# A Nanobody on an Acidic Helix-and-Strand Surface

## The Covered Surface

The surface covered by this binder joins a helical face rich in acidic side chains to a neighbouring β-strand, with the end of the target chain close by. It belongs to a bacterial phytochrome sensor protein, of which the sequence below may be a single domain. The binder is a nanobody, a single antibody domain that reaches its target mainly through three loops, CDR1, CDR2 and CDR3. Both chains are numbered sequentially as shown.

Target sequence: MSHKAPNDPIKVDGTDQQIADYLRDNPGFLLRHPELLAEMEIPHASGDAVSLIERQVDALRKQLKDTQQQLANLVEVARTNDQLQARMHRLTLELIDAATFEEVLNALEDELHDDFKADAVELRLFSSSQLDDHLQDSLNGQVATFEQFFNQNQPICGKMDQQQLDYIFGTEGDRIASTALIPLKSEGVLGLLAIGSCDPERFAPDHGTEFLTRLGEIISRTLQAVSLPGI

Starting binder sequence: QVQLVESGGALVQPGGSLRLSCAASGFTYRIRAMRWYRQAPGKEREWVAGMLTSIVGPSYEDSVKGRFTISRDDARNTVYLQMNSLKPEDTAVYYCNVFARENYWGQGTQVTVSS

Modelled complex:
């Protein structure tokens, strides 16, 4: 039954009336569904002014959104860390099985290329009694001194000039856009691991190097255990 | 596909000199080591000299230090062994070895030192 004027038909959806009747008959419904109440946006006829409750609801929704984004970021960091640990574990198993220097080189090239997107890998060993003058000159400007570099055990990431790339990587140096230099030091071992990538962001200087430090420690201990022909 | 071509083996008198060469071709992986080995009759193959990219400068077995010189020509992927002051105990088949992911061996070149 309707008492509407015939020249101004207002359509009332039967679903709208059913919802209105249900809410009228069930006044506690929204209190029983706090999740629905938290998501609802209920406009006010306040014009430009907003109530303190509406401002608080907007603030709480923003905080929830920000917290949800932080949680998503933490989950992504955790997944990335799990992948890095799995890659390190796989490399460590390959290095444990290596009996010779050649097997270490092959394991490094395989695992660093496949798992760490390394396009070039160079491993240099030094006598404990002398420094390589050519290597030290080539690294000038990348490290303060060889002694400080090895004693601080700090990998260095960045872009090297073409002369440095040619010295370290030979002909593959033409493709390298970023480089990691990793000191190797253990009992009876003094060396350098250089990892090159065609991606300039792979080893950017502002990236953390903690993973590379751990890699250097593992490789140093591996080299301590293997036999080297003709050194 | 991979080939190691050795040359330069000959018969020489004690105190003489020889230059061995080994031309490397067909490698798709970076060459990490180039070495010389030798095998005298009835003996096991022994390392003589090597150049590894990971170690600065050439390395020599003690009995050939000062007499033998290893060198390489990167443009030709060729390694040389200059053998001076040759002795009868240097008589052997000399083998080229190249490491590039795997070890590759040449067929050998005979060096004979006798009066």
């Amino acid at each position: 039954m309707s008492h509407k004027a015939p020249n101004d038909p207002i359509k009332v959806d039967g679903t709208d009336q059913q919802i209105a009747d249900y809410l009228r008959d069930n006044p506690g419904f929204l209190l029983r569904h706090p999740e629905l109440l938290a998501e609802m946006e209920i406009p006010h006829a306040s014009g430009d002014a907003v109530s303190l409750i509406e401002r608080q609801v907007d603030a709480l929704r923003k905080q929830l959104k920000d917290t949800q984004q932080q949680l998503a970021n933490l989950v992504e960091v955790a997944r990335t860390n799990d992948q890095l640990q799995a890659r390190m574990h796989r490399l460590t198993l390959e290095l444990i099985d290596a009996a010779t220097f050649e097997e270490v080189l092959n394991a490094l090239e395989d695992e660093l290329h496949d798992d760490f997107k390394a396009d070039a890998v160079e491993l240099r060993l030094f006598s404990s009694s002398q420094l390589d003058d050519h290597l030290q000159d080539s690294l000038n400007g990348q490290v303060a001194t060889f002694e400080q570099f090895f004693n601080q055990n700090q990998p260095i990431c960045g872009k090297m000039d073409q002369q440095q790339l040619d010295y370290i990587f030979g002909t593959e140096g033409d493709r390298i856009a970023s480089t990691a230099l990793i000191p190797l030091k253990s009992e009876g071992v003094l060396g350098l691991l250089a990892i090159g990538s065609c991606d300039p962001e792979r080893f950017a200087p502002d990236h953390g190097t903690e993973f590379l430090t751990r890699l250097g420690e593992i490789i140093s201990r591996t080299l301590q255990a293997v036999s080297l022909p003709g050194i | 596909q991979v080939q190691l071509v050795e040359s330069g083996g000959a018969l020489v008198q004690p105190g003489g000199s020889l230059r061995l060469s080994c031309a490397a071709s067909g490698f798709t992986y970076r060459i990490r080591a180039m070495r010389w080995y030798r095998q005298a009759p009835g003996k096991e193959r022994e390392w003589v000299a090597g150049m590894l990219t990971s170690i600065v400068g050439p390395s020599y077995e003690d009995s050939v230090k000062g007499r033998f010189t290893i060198s390489r020509d990167d443009a030709r992927n060729t390694v040389y062994l200059q053998m001076n002051s040759l002795k009868p105990e240097d008589t052997a088949v000399y083998y080229c070895n190249v490491f590039a992911r795997e070890n590759y061996w040449g067929q050998g070149t005979q060096v004979t030192v006798s009066s």

Every structure here was modelled, and each change in binding reflects how a structure prediction model scored that variant's interface; nothing was measured.

In the starting model, three CDR1 arginines met target acids: the binder's Arg30 paired with Glu122, Arg32 with Glu109 and Glu122, and Arg35 with Glu102. Arg32 also hydrogen-bonded to the backbone of Val121. In CDR2, the binder's Ser54 packed against Phe101, and its side chain hydrogen-bonded to the backbone of Leu123, while its own backbone bonded to that of Leu125. The backbone of Thr53 reached Arg124, and Ile55 touched Ile231. In CDR3, Phe99 lay against the target's Glu102, and Arg101 engaged Asn106, Glu109 and Asp110. The framework residue Trp47 rested on Gly230. This design was the first baseline.

## CDR1 Arginines and the CDR2 Serine

The first variant carried two mutations, Arg35 to Lys and Ser54 to Arg. The binder with this pair was predicted to fall far short of the baseline. Arg35 had paired with the target's Glu102, and Ser54 had sat on Phe101 and bonded to the strand. The model placed neither new side chain with confidence. Lysine keeps the positive charge, so the bulk and charge of Arg54 may have been the greater disturbance, although the pair cannot be separated.

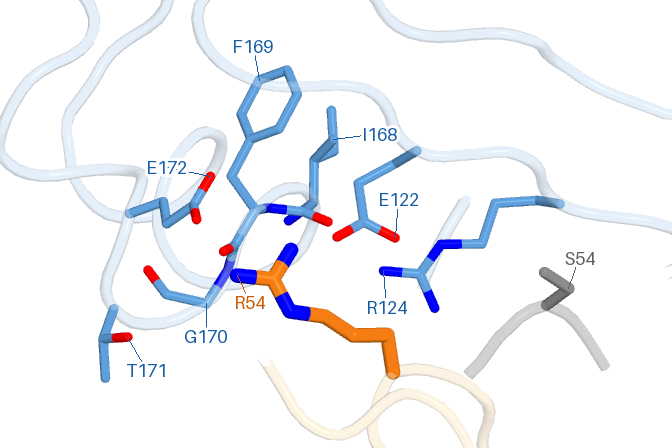
The Ser54 to Arg mutation in close-up, laid onto the earlier pose, with the old side chain in gray, the new one in orange and target residues including Glu122, Arg124 and Glu172 in blue. Only one of the repeated predictions is pictured each time, with dashes for its possible hydrogen bonds; some don't hold up in repeat predictions, and the text doesn't count them.

The next variant combined Arg32 to Leu with Arg35 to Glu. With both in place, the binder was expected to bind the target much worse than the baseline. The original arginines had held Glu109, Glu122 and Glu102 of the target, but no reliable placement emerged for their replacements. A likely reason is charge: leucine cannot form a salt bridge, and a glutamate at position 35 would tend to repel the target's Glu102.

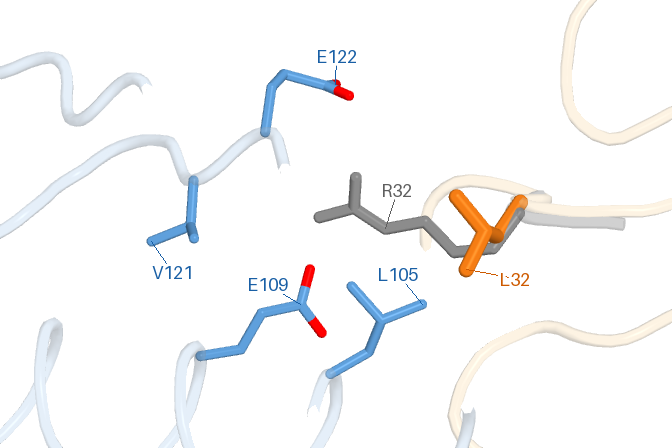
Arg32 to Leu, laid onto the earlier pose, beside the target's Leu105, Glu109, Val121 and Glu122.

The mutations Ser54 to Gly and Glu102 to Lys, both in the binder, were then tested together. With them, the target was predicted to be engaged far less well than by the baseline. Ser54 had contributed a side-chain hydrogen bond to the backbone of Leu123, which glycine, having no side chain, cannot make. The binder's own Glu102 had made no steady contact with the target. Neither replacement was confidently placed, so the share owed to each remains unknown.

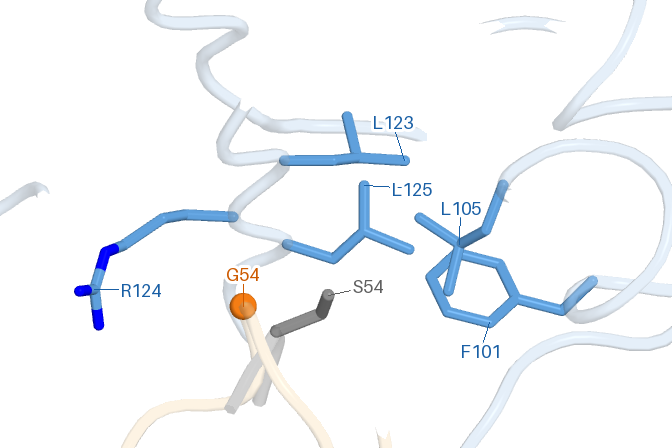
Ser54 to Gly in the binder, near the target's Phe101, Leu105, Leu123, Arg124 and Leu125.

Arg30 to Leu was made alone. The binder with this mutation was predicted to underperform the baseline by a wide margin. Arg30 had formed a salt bridge with the target's Glu122, whereas the model gave Leu30 no dependable position. Because nothing else changed, the predicted loss belongs to this substitution, and the missing positive charge is its most probable cause.

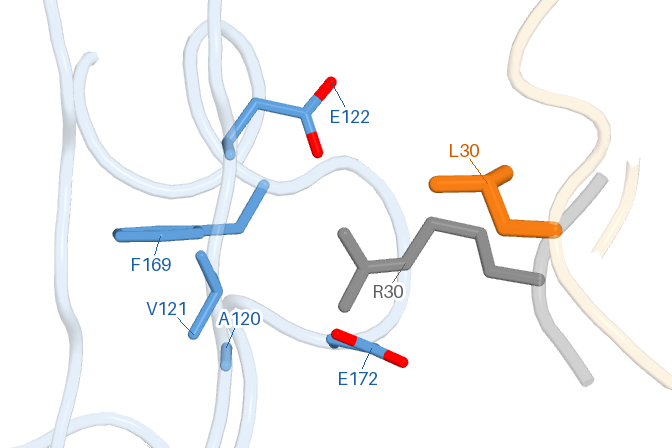
Arg30 to Leu, with the target's Ala120, Val121, Glu122, Phe169 and Glu172.

## The CDR3 Phenylalanine and Its Surroundings

Next came Arg32 to Phe with Phe99 to Leu. Together, these mutations were expected to leave the binder much weaker than the baseline. Arg32 had served Glu109, Glu122 and the backbone of Val121, while Phe99 had covered the target's Glu102. Neither new residue settled into a trustworthy pose. An uncharged phenylalanine cannot replace the salt bridges of Arg32, which probably mattered, but the contribution of Leu99 cannot be isolated.

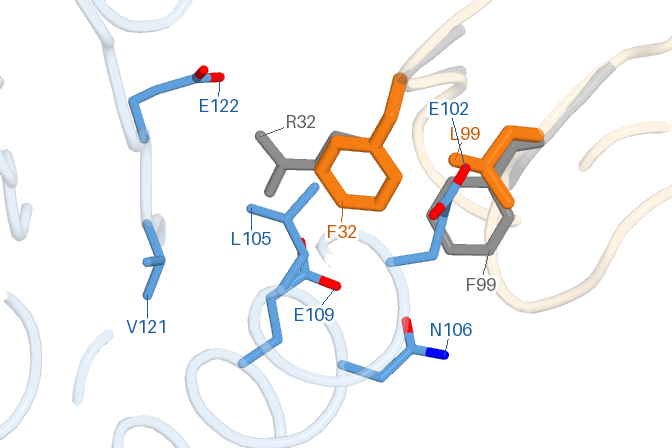
Arg32 to Phe and Phe99 to Leu, laid onto the earlier pose, near the target's Glu102, Asn106, Glu109 and Glu122.

Ser59 to Asn and Phe99 to Tyr followed as a pair. With both present, the target was predicted to be held far less well than by the baseline. Ser59 had made only a marginal contact with Gly230, and Phe99 had packed against the target's Glu102. Tyrosine preserves the aromatic ring and adds only a hydroxyl group. With no confident placement for either residue, the contacts do not explain so large a drop.

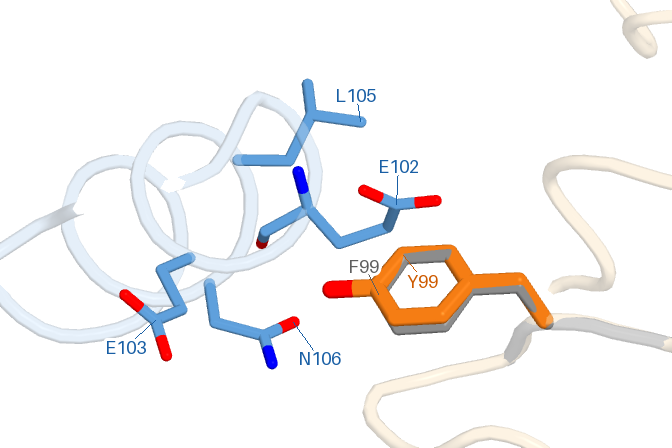
Phe99 to Tyr, laid onto the earlier pose, with the target's Glu102, Glu103, Leu105 and Asn106.

Another pair joined Thr53 to Gln with Phe99 to His. This variant, too, was predicted to perform far below the baseline. Thr53 had bonded to the target's Arg124 through its backbone, which glutamine also possesses, while Phe99 had packed on Glu102. Both replacements lacked a credible pose. Histidine is smaller and more polar than phenylalanine, which may have weakened the packing, but the effect of Gln53 remains entangled with it.

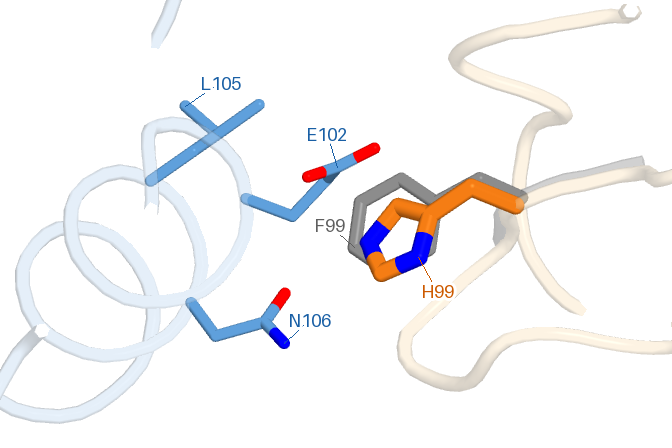
Phe99 to His, beside the target's Glu102, Leu105 and Asn106.

## CDR2 Between Helix and Loop

Leu52 to Trp and Glu102 to Arg were introduced together in the binder. With both in place, the binder was predicted to bind the target better than the baseline, so the pair was carried forward as the new baseline. Leu52 had made no steady contact; Trp52 packed on Phe101, Glu102, Leu105 and Pro229 of the target. Its broad aromatic surface plausibly helped. Arg102 in the binder, like the glutamate before it, touched nothing steadily, so its share is unknown. Nearby, Ile55 moved from Ile231 to Pro229, while Val56 gained packing on Phe126 and a backbone hydrogen bond to Gln130.

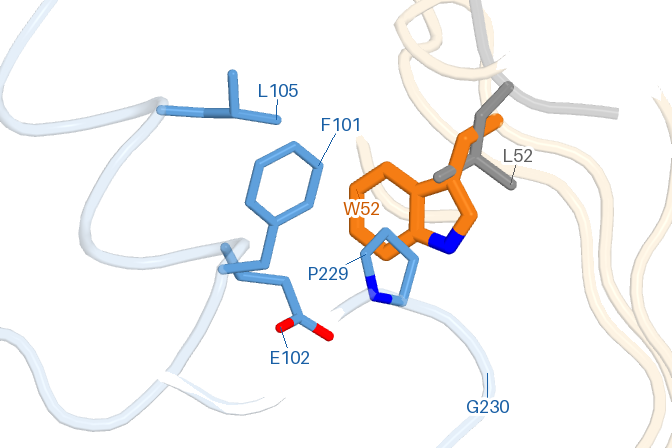
Leu52 to Trp, with the target's Phe101, Glu102, Leu105, Pro229 and Gly230.

Against this new baseline, Arg30 to Asn was paired with Ser54 to Trp. The target was predicted to be engaged plainly worse than before. Asn30 gave up the salt bridge to Glu122 and only grazed Glu172. Trp54 packed on Leu105, Val121, Glu122 and Leu123, bonded to Glu122 and kept the backbone pairing with Leu125, but lost Ser54's contact with Phe101 and its side-chain bond to the Leu123 backbone. Ile55 gained Phe101 and Ser59 gained Gly230, while Val56 lost its bond to Gln130. The lost charge at position 30 may have outweighed the added packing, though the pair leaves this open.

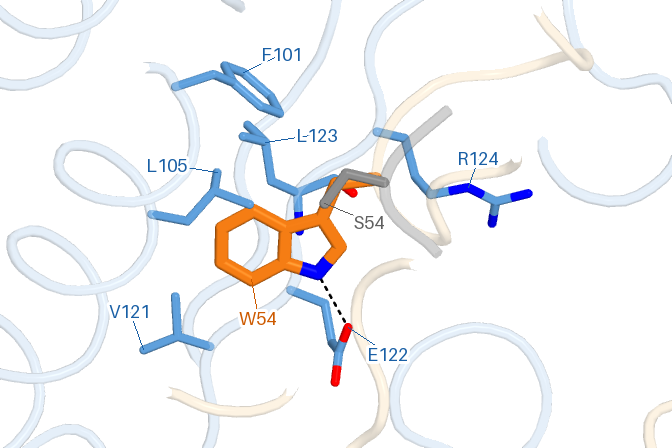
Ser54 to Trp, near the target's Phe101, Leu105, Val121, Glu122, Leu123 and Arg124.

Arg35 to Glu and Ser54 to Arg formed the next variant. The binder with these mutations was predicted to be far inferior to the baseline. The salt bridge from Arg35 to the target's Glu102 and Ser54's contacts with Phe101, Leu123 and Leu125 could no longer be relied on, since the model was unsure where either new side chain belonged. Repulsion between Glu35 and the target's Glu102 is a reasonable partial explanation, with Arg54 as an inseparable second factor.

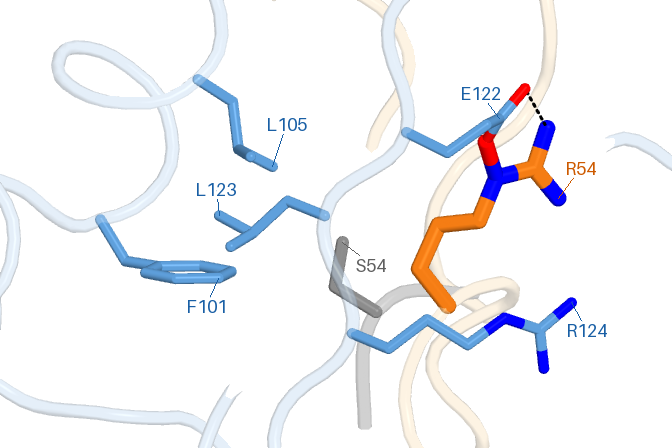
Ser54 to Arg, with the target's Phe101, Leu105, Glu122, Leu123 and Arg124.

## From CDR1 to CDR3

Arg30 to Gln was combined with Phe99 to Tyr. This binder was expected to bind much worse than the baseline. Gln30 made only slight contact with Glu122 and Glu172 in place of the salt bridge. Tyr99, by contrast, still packed on the target's Glu102 and gained hydrogen bonds to that residue's backbone and to Asn106. The backbone bond from Val56 to Gln130 disappeared. The loss of charge at position 30 is the likelier cause, but the added bonds of Tyr99 do not prove that mutation harmless.

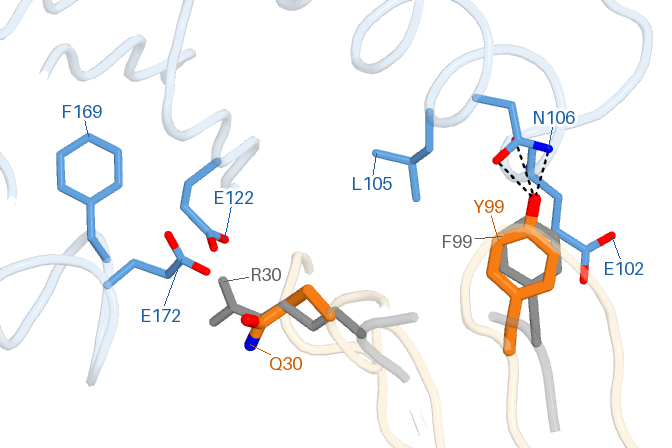
Arg30 to Gln and Phe99 to Tyr, with the target's Glu102, Asn106, Glu122 and Glu172.

A single mutation, Trp52 to Met, came next. With it, the target was predicted to be engaged less well than by the baseline, a plain loss. Met52 kept its packing on Phe101 and Pro229 but gave up Glu102 and Leu105, and Val56 again lost its bond to Gln130. Methionine is hydrophobic but smaller and not aromatic, so it probably covered less of the surface. With Arg102 unchanged, this comparison isolates the predicted advantage of tryptophan over methionine.

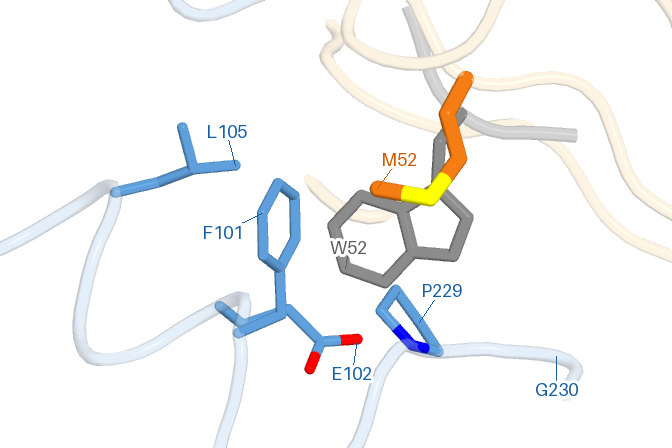
Trp52 to Met, beside the target's Phe101, Glu102, Leu105, Pro229 and Gly230.

Tyr29 to Arg was also tested alone. The binder with this mutation was predicted to outperform the baseline, and it became the new one. Neither Tyr29 nor Arg29 made a steady contact with the target, and the framework residue Trp47 even lost its packing on Gly230. The contacts therefore do not explain the gain. An added positive charge could favor an acidic surface from a distance, but that remains a tentative inference.

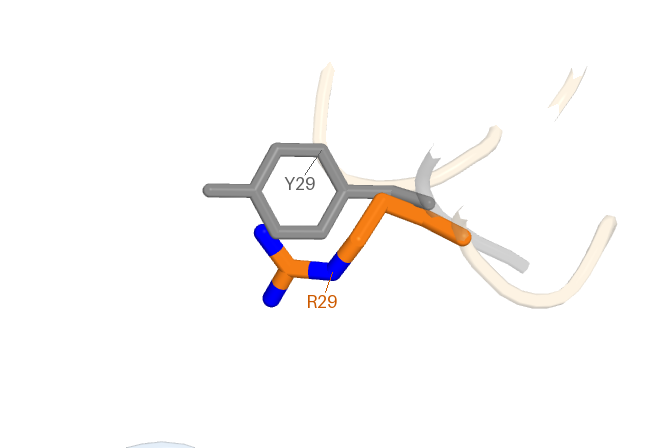
Tyr29 to Arg in the binder, with no target residue close enough to be drawn.

## The Acidic Helix

Arg32 to Tyr and Ser59 to Tyr were then made together. With this pair, the binder was predicted to bind the target worse than the baseline. Tyr32 kept a hydrogen bond to Glu109 and packed on it, but lost both salt bridges and the bond to the Val121 backbone. Tyr59 packed on Gly230, which Ser59 had only grazed, and Trp47 regained that same residue. Tyrosine's lack of positive charge at position 32 probably cost more than the new packing returned.

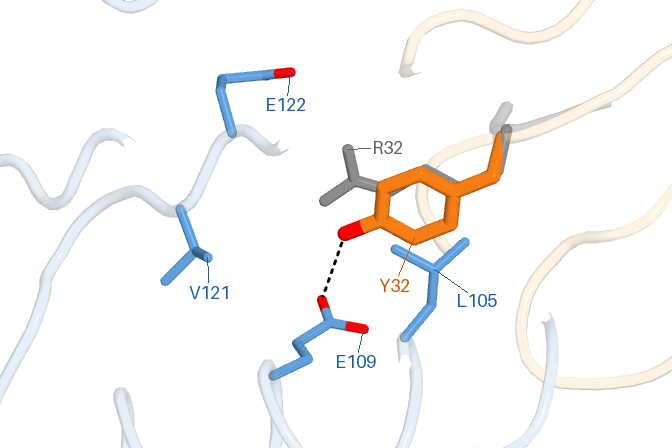
Arg32 to Tyr, with the target's Leu105, Glu109, Val121 and Glu122.

The following variant joined Arg32 to Ile with Arg101 to Tyr. It was predicted to engage the target far less well than the baseline. Arg32 had paired with Glu109 and Glu122, while Arg101 had paired with Asp110, packed on Asn106 and bonded to that residue's backbone. Neither replacement received a secure pose. Removing two positive charges from an acidic surface is the simplest explanation, though the cost of each cannot be divided.

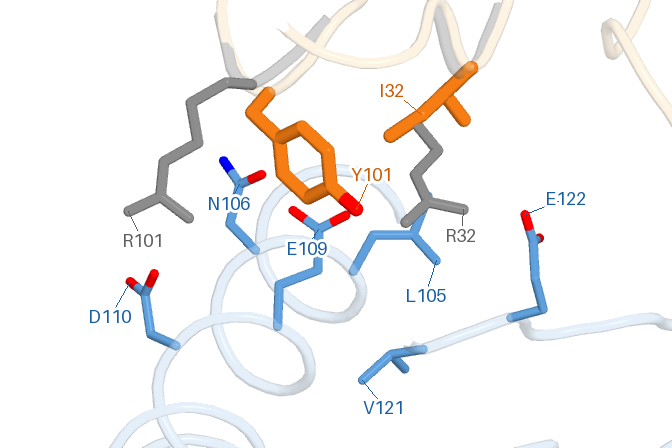
Arg32 to Ile and Arg101 to Tyr, laid onto the earlier pose, with the target's Asn106, Glu109, Asp110 and Glu122.

## Positions 56 and 99

Val56 to Leu was a single, conservative mutation. The binder carrying it was predicted to perform about as well as the baseline, which was left unchanged. Val56 had packed on Phe126, whereas Leu56 packed on Asp132 instead. Both side chains are hydrophobic and similar in size, which may be why the exchange made little difference.

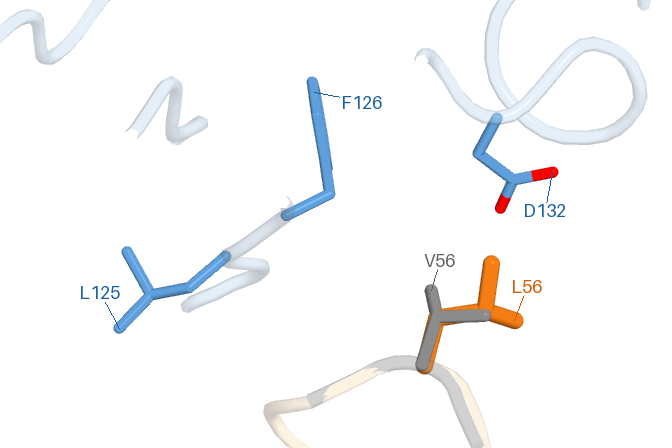
Val56 to Leu, near the target's Leu125, Phe126 and Asp132.

Phe99 to Met was likewise made alone. With methionine there, the binder was expected to bind far worse than the baseline. Met99 still packed on the target's Glu102, so the local contact does not account for the fall. Elsewhere, Arg32 lost its salt bridge to Glu122 and its bond to the Val121 backbone, and Ser54 lost Phe101. The flexible, non-aromatic side chain may have supported the surrounding arrangement less well.

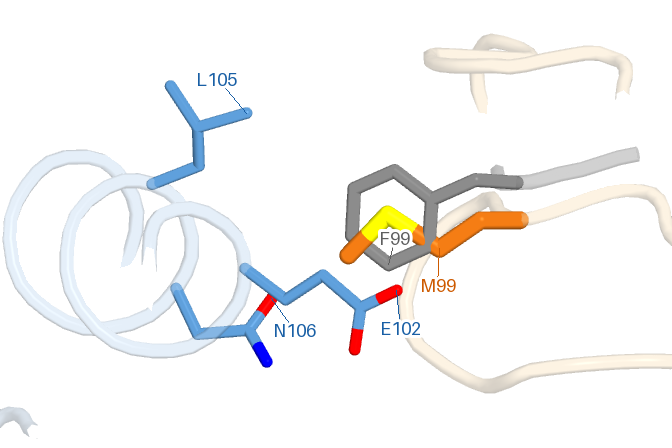
Phe99 to Met, with the target's Glu102, Leu105 and Asn106.

## The Whole Complex

The best design overall was the starting binder with Leu52 to Trp, Glu102 to Arg and Tyr29 to Arg. It was predicted to bind far better than the starting design, and its modelled interface carried moderate confidence.

Final binder sequence: QVQLVESGGALVQPGGSLRLSCAASGFTRRIRAMRWYRQAPGKEREWVAGMWTSIVGPSYEDSVKGRFTISRDDARNTVYLQMNSLKPEDTAVYYCNVFARRNYWGQGTQVTVSS

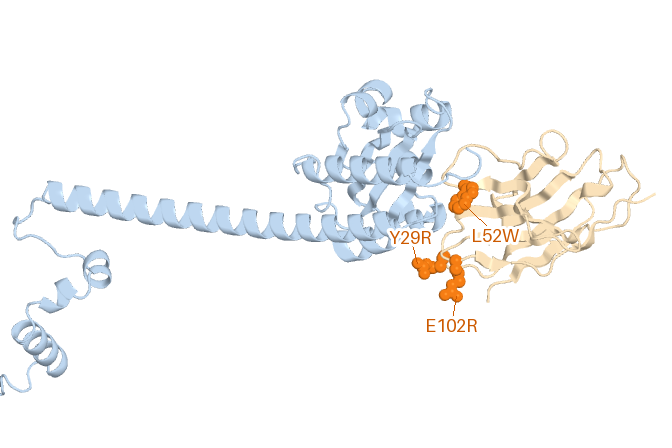
The whole final complex, with the target in pale blue, the binder in pale orange and the side chains that differ from the start as orange spheres.

## What This Surface Asks of a Binder

The predictions favored positive charge opposite the target's acids. At position 30 arginine is the clearest choice: leucine alone brought a large predicted loss, and asparagine and glutamine also fared worse, though in company. Arginine was likewise favored at 32, 35 and 101, but every test there included a second mutation. Glutamate at 35 is best avoided, since it would face the target's Glu102.

Position 52 called for a broad aromatic side chain, with tryptophan predicted to surpass methionine directly. At 99, phenylalanine was favored over methionine in a clean comparison; leucine, histidine and tyrosine also appeared in losing pairs, so their separate effects are uncertain. Serine at 54 suited the strand in the model, while glycine, arginine and tryptophan all accompanied losses that cannot be assigned to them alone.

Position 56 accepted either valine or leucine. Arginine at 29 was favored without a contact to explain it, and arginine at 102 was carried along without proof of its own value. Positions 53 and 59 remain unresolved. For this target, the predictions favor keeping the arginines, filling the space at 52 with an aromatic ring, and avoiding acidic or neutral replacements where the binder meets acidic side chains.